User: What is the target, and how does the starting design sit on it?

Model: The target is a lysozyme inhibitor LprI-like N-terminal domain-containing protein from Enterobacteriaceae, and the design is a 77-residue minibinder.

Target: MKAYFLALPLLLSSAAAWSMSCDNPRSPYDTTYCAALEMVQGDRDLNQQYKNTMSVLSPAQKQIVKNAQISWLKVRDHECAEGSTLLLGCANEKMAARIALLKSIERECRNAGCDNANLSRIE

Starting design: MSKKYLDAAGVFFLKDGKLYVKYFDVEDLDEDEIIEIVLNFLEKVGDVNSAFLVLYYIYYDDDDIYRVAEAFYPIIN

In silico complex, binder last:
């Protein structure tokens, strides 16, 4: 593995200050950095919620949600595409909606019962 | 040991008031190759106001694969 982590002060120095900086970005650099952070945080939240939702499912139900997640990712990348790039606003909105749907599935499966038709939904 | 592999580079950039990302598969590339690919891409896009590079690493576990962002580089200010 390459040792890129030694002195990337942007990552280490910004934790507390960046929450205020990202509320009011001052430059194109701040805007882009904060957009990258939002996407990275969205990825983390999605992965965590996917794992949480999977934890309450039977093996057969896990396969349904896994296939739905793969399909959802393809739809997101297709619908948010501009040429070979993704529009971040579009991608972030779709990720937030997917997280909310996965949370709803987890709650339903814990409390009321898992409807396989709901497990296969991507929106 | 947990297995952690460099997988992708995400180039986040601002152009014409819109924010974009371009992902590259970089699993077999070194830093110089990654930077060259990124700079060539941004040159083809043209008129980029700001750009920021994120490197993503993959962890393998029992059930799933997770992509984790671990390195952040300013490219264009």
């Amino acid at each position: 593995m390459k040792a890129y982590f030694l002195a990337l002060p942007l990552l280490l120095s910004s934790a507390a200050a960046w929450s205020m900086s990202c509320d009011n970005p001052r430059s194109p650099y701040d805007t882009t950095y904060c957009a990258a952070l939002e996407m990275v945080q969205g990825d983390r939240d999605l992965n965590q919620q996917y794992k949480n939702t999977m934890s309450v499912l039977s093996p057969a139900q896990k396969q349904i949600v896994k296939n739905a997640q793969i399909s959802w990712l393809k739809v997101r990348d297709h619908e948010c595409a501009e040429g070979s790039t993704l529009l971040l606003g579009c991608a972030n909105e779709k990720m937030a909606a997917r997280i909310a749907l996965l949370k709803s599935i987890e709650r339903e499966c814990r409390n009321a019962g898992c409807d396989n038709a709901n497990l296969s939904r991507i929106e | 040991m947990s297995k952690k592999y460099l997988d992708a580079a995400g180039v986040f950039f601002l152009k014409d008031g819109k924010l974009y990302v371009k992902y590259f598969d970089v699993e077999d590339l070194d830093e110089d190759e990654i930077i060259e690919i990124v700079l060539n891409f941004l040159e083809k896009v043209g008129d980029v106001n700001s750009a920021f590079l994120v490197l993503y690493y993959i962890y393998y576990d029992d059930d799933d694969i997770y992509r984790v962002a671990e390195a952040f580089y300013p490219i264009i200010n």

Binder strand 2 pairs with a target loop, through backbone hydrogen bonds from L19 to target L88 and V21 to target L86. Strands 1, 3 and 4 rest on the target's helices. Every structure and outcome here comes from a prediction model, not an experiment.

User: Binder F13 packs on target T85, L19 on target T31, T32, A35 and L88, and Y56 grazes target V40 and D43. What do F13L, L19K and Y56D do?

Model: Predicted affinity falls. The pose shifts, L13 leaves target T85, K19 keeps only target A35 and L88, and D56 has no steady contact. Lysine probably suits that largely nonpolar patch poorly, though any of the edits could contribute.

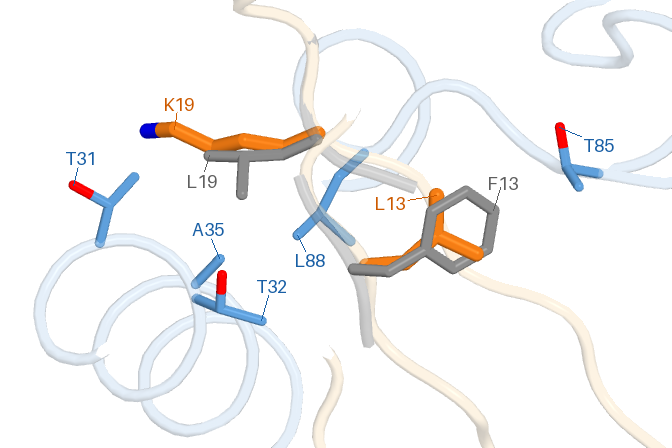
L19K and F13L near target T32, A35, T85 and L88, with old side chains gray, new ones orange and target residues blue. Each close-up shows one of several predicted models, with close polar atoms joined by dashes; some don't hold up in repeat predictions, and the text doesn't count them.

User: And F41L with A51G? F41, in helix 1, leans on target T85, while A51 brushes target T32.

Model: This variant is less likely to bind, by the model. G51 still brushes target T32, but L41 loses its contact, perhaps because leucine reaches less far.

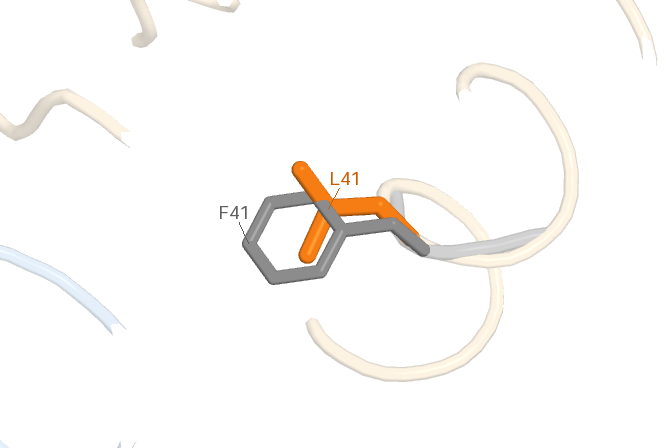
F41L, with the old binder laid onto the new pose and no target residue close enough to draw.

User: What about E31R and F41H? Binder E31 has no steady contact, and F41 has target T85.

Model: Predicted affinity drops. The pose moves, R31 gains nothing, and H41 only skims target S84 and T85. A smaller, more polar ring may pack less well.

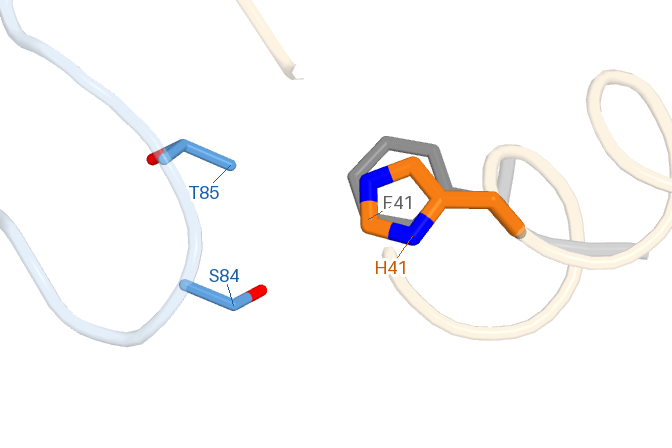
F41H beside target S84 and T85.

User: How do L19F, Y20R and S50A fare? L19 has its packing patch, Y20 hydrogen-bonds to target E82, and S50 to target T32.

Model: Predicted affinity rises, making this the baseline. F19 keeps leucine's partners, and A50 packs on target Y29. R20 hydrogen-bonds to target T85, and both it and K18 form salt bridges with target E82. Charge pairing may help, but no edit is isolated.

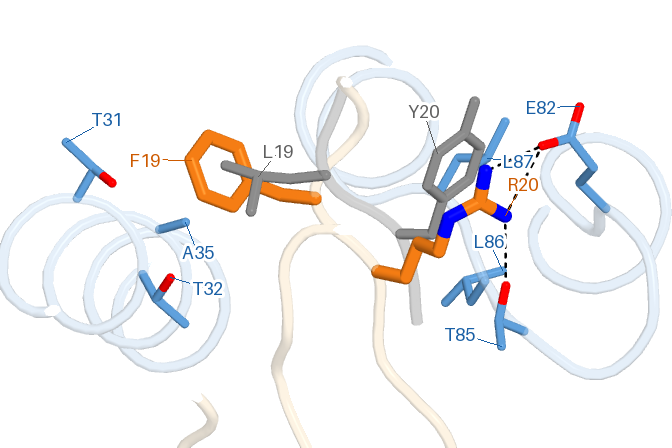
L19F and Y20R among target T31, T32, A35, E82 and T85.

User: Now K18D, F19N and K22S? K18 pairs with target E82, F19 packs around target A35, and K22 grazes target S84 and T85.

Model: Predicted affinity falls sharply, and the model cannot place the binder reliably. Plausibly D18 repels target E82 while N19 removes nonpolar packing.

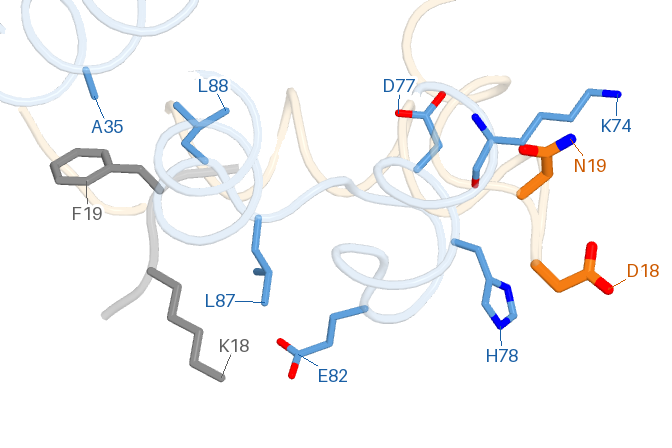
F19N and K18D, laid onto the baseline's pose, near target A35, E82, L87 and L88.

User: F52, in strand 3, touches target Y29, T32 and Y33, and A69, in strand 4, touches target V40. What comes of F52V and A69G?

Model: The model finds binding more likely, so both edits join the baseline. V52 packs on target T32 and Y33, G69 makes a backbone hydrogen bond to target R44, and binder V68 packs on that arginine. Less bulk may let the sheet settle against the helices.

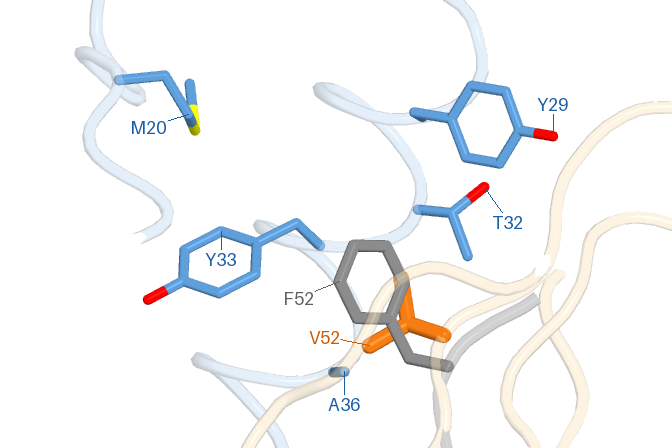
F52V beside target Y29, T32, Y33 and A36.

User: What of K22Q, I35Y and I75F? K22 skims target S84 and T85, I35 has no steady partner, and I75's backbone bonds to target Y29.

Model: Predicted affinity holds level, and the baseline stands. Q22 hydrogen-bonds to target S84 and Y35 to the backbone of target A3, while F75 loses its bond. Gains and losses may cancel.

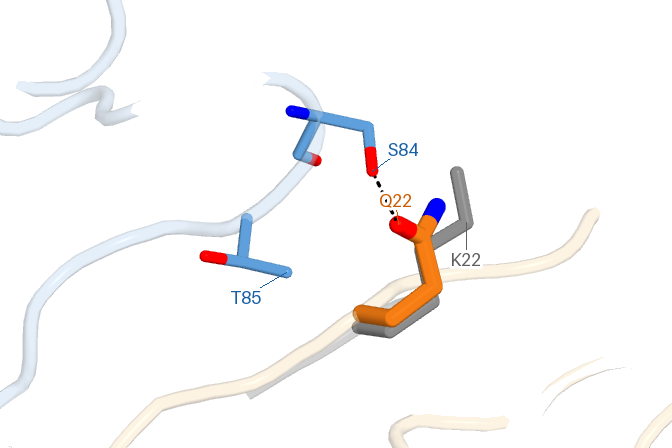
K22Q next to target S84 and T85.

User: And F19L with E31L? F19 covers target T31, T32, A35 and L88, while binder E31 lacks a partner.

Model: Predicted affinity hardly moves. L19 keeps all but target T32, and L31 makes no steady contact. Leucine appears adequate here.

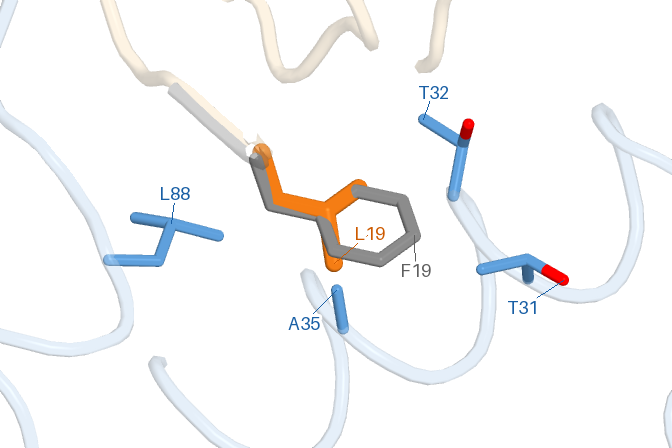
F19L against target T31, T32, A35 and L88.

User: What follows from A50P, R67E and P74Y? A50 sits on target P28 and Y29, R67 brushes target N47, and P74 packs on target Y29.

Model: Binding becomes less likely in the model. P50 keeps its partners, but E67 and Y74 lose theirs, and in the shifted pose binder F72 leaves target Y33 and A36. A disturbed strand 4 is the likely cause.

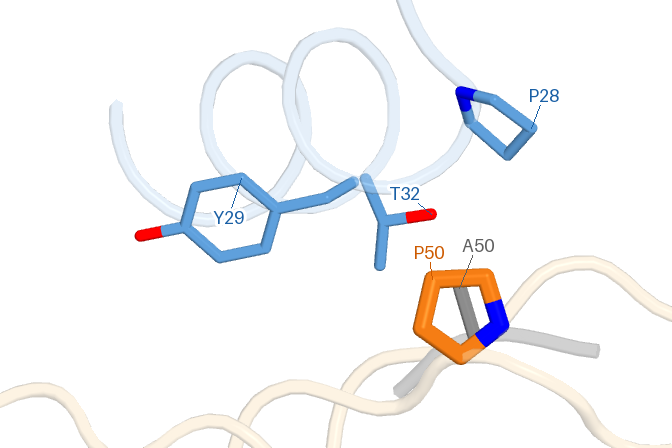
A50P near target P28, Y29 and T32.

User: D61 forms a salt bridge with target K51, and D64 grazes target Y50 and M54. How about D61E and D64I?

Model: There is little change in predicted affinity. E61 preserves the bridge, and I64 packs on target Y50. Either acid seems to serve at 61.

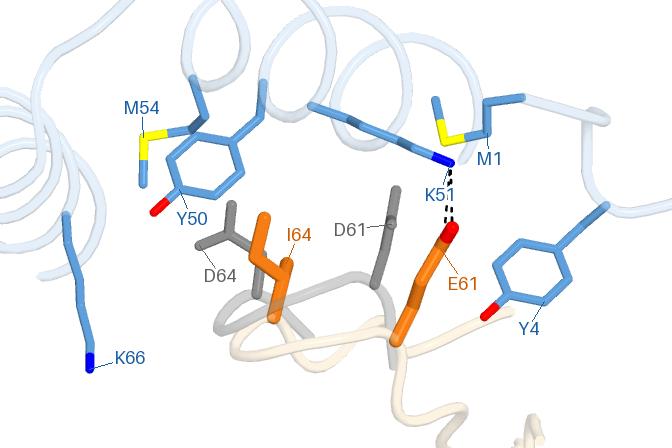
D64I and D61E near target Y50, K51, M54 and K66.

User: Binder E31 and L39, in helix 1, have no steady target contact. Do E31S and L39M matter?

Model: Predicted affinity stays about the same. Neither gains a partner, so they probably lie outside the interface.

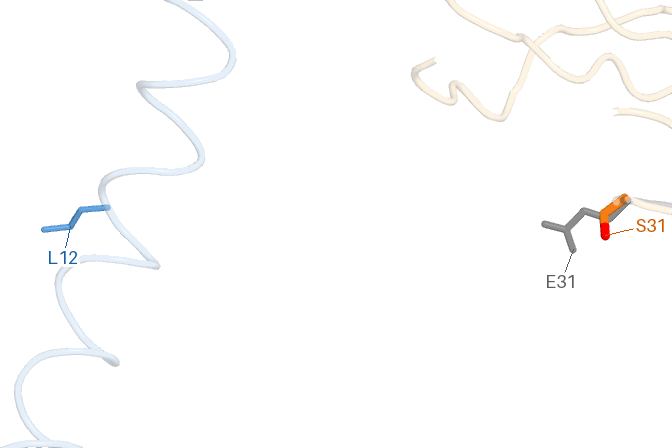
E31S with target L12.

User: What about F19L, R20Y and I35K? F19 has its usual patch, R20 bridges to target E82, and I35 is unengaged.

Model: The variant is about as likely to bind, by the model. L19 packs similarly and K35 stays free. Both salt bridges to target E82 go, but Y20 hydrogen-bonds to it and packs on target T85 and L87, which may compensate.

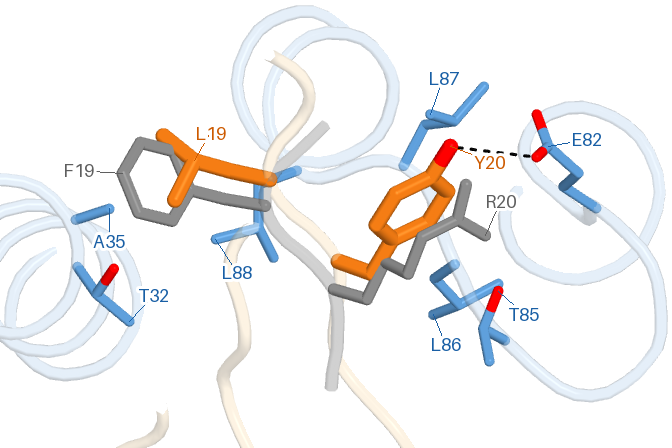
F19L and R20Y near target A35, E82, T85 and L87.

User: And V21D, F41Y and P74Y? V21 packs on target L86 and L88, F41 now only grazes target S84 and T85, and P74 meets target Y29.

Model: Predicted affinity plunges, leaving no trustworthy pose. Burying a charge against two leucines is the likeliest cause, although P74Y also appears in an earlier setback.

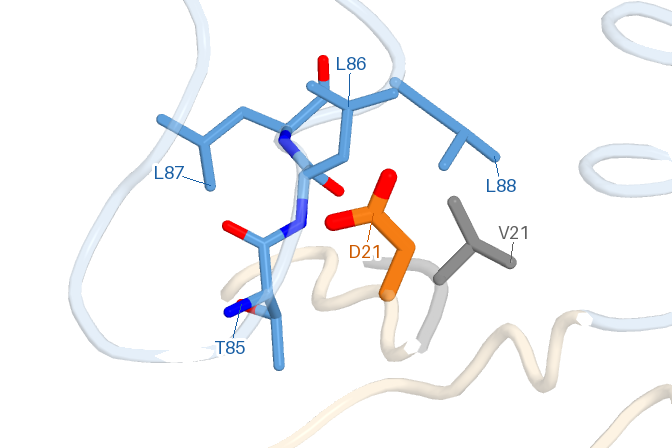
V21D, laid onto the baseline's pose, beside target L86 and L88.

User: R20 engages target E82, T85 and L87, and N49 brushes target Y29. What do R20E and N49S do?

Model: Predicted affinity is essentially unchanged, though the pose shifts. E20 keeps target T85 and L87, and S49 grazes target P28. Both bridges to target E82 vanish, suggesting they are dispensable.

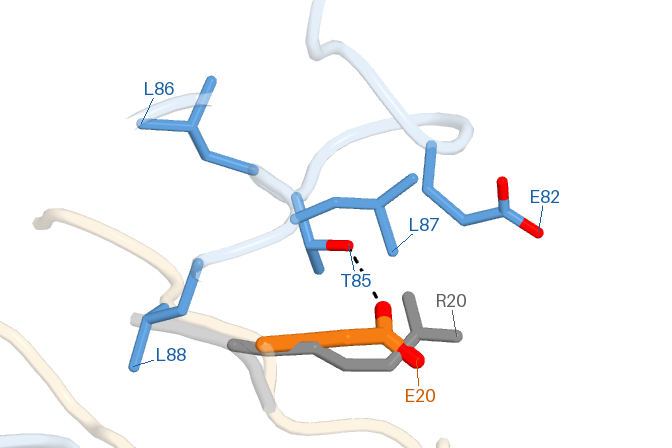
R20E near target E82, T85 and L87.

User: Then R20N, F72N and I75L? R20 has those same partners, F72 covers target Y33, A36, L37 and V40, and I75's backbone bonds to target Y29.

Model: Predicted affinity declines. N20 keeps only a hydrogen bond to target T85, N72 merely grazes target Y33, and L75 loses contact. Uncovering the hydrophobic patch under F72 probably costs most.

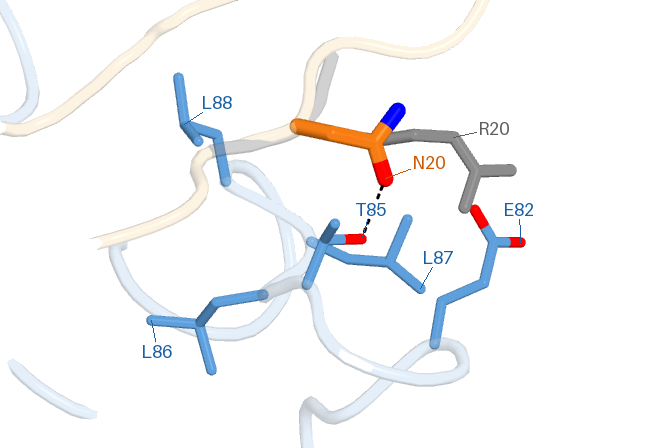
R20N near target E82, T85 and L87.

User: F41 skims target S84 and T85, and V68 packs on target R44. How do F41W and V68E fare?

Model: Binding is more likely, by the model, and this becomes the baseline. W41 packs on target T85, and E68 on target R44. Binder Y59 gains a hydrogen bond to target K51, and D64 a salt bridge with target K66. The larger ring may reach better, and glutamate may suit the nearby positive charge, though it forms no salt bridge.

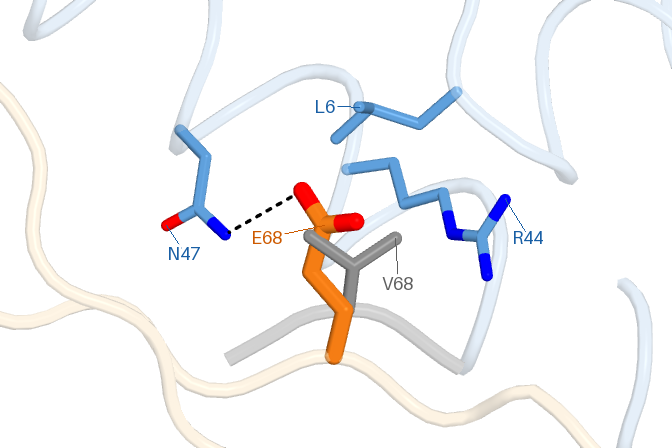
V68E beside target R44 and N47.

User: And F19L with D61N? F19 still covers its patch, and D61 bridges to target K51.

Model: Predicted affinity goes down. L19 keeps the same partners, but N61 loses the bridge, and binder R20 lets go of target T85. Since F19L is tolerated in earlier variants, the missing charge is the stronger suspect.

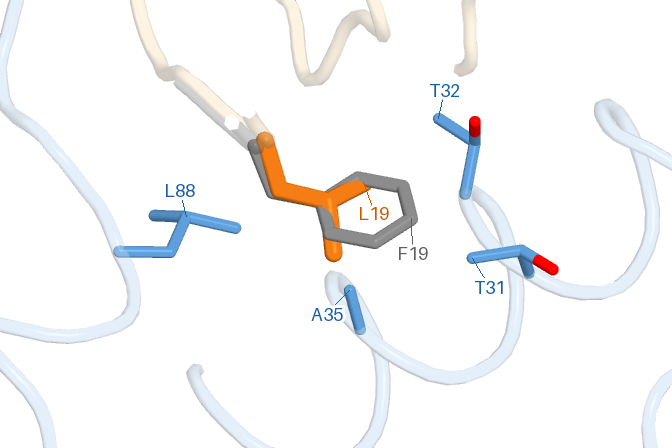
F19L among target T31, T32, A35 and L88.

User: Which design is best overall?

Model: The one carrying L19F, Y20R, F41W, S50A, F52V, V68E and A69G. Its predicted affinity is far above the start's, with a confidently modelled interface.

Final design: MSKKYLDAAGVFFLKDGKFRVKYFDVEDLDEDEIIEIVLNWLEKVGDVNAAVLVLYYIYYDDDDIYREGEAFYPIIN

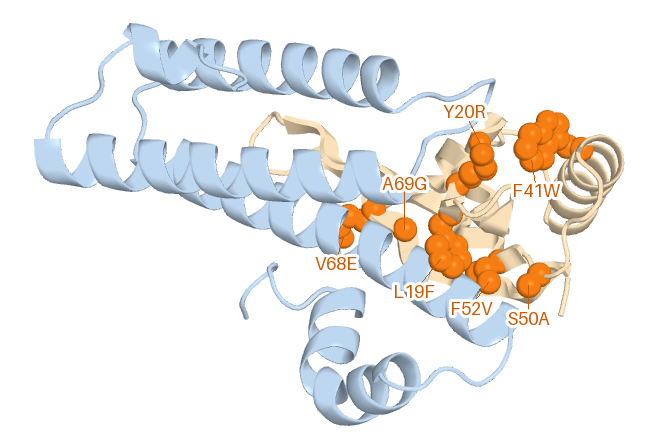
The final complex, with the target pale blue, the binder pale orange and side chains that differ from the start as orange spheres.

User: So what does this target want from a binder?

Model: The predictions favor a strand paired with target L86 and L88, carrying phenylalanine or leucine at binder 19 and valine at 21. Binder 20 accepts arginine, tyrosine or glutamate, all of which reach target L87. Against the helices, they favor F72 on the hydrophobic patch, P74 on target Y29, small residues at 52 and 69, and an acid at 61 facing target K51. W41 on target T85 and E68 by target R44 are favored as a pair.

Avoid charged or polar residues at binder 19, 21 and 72, smaller side chains at 41, and neutralizing 61. These lessons are inferences, since every variant combines edits.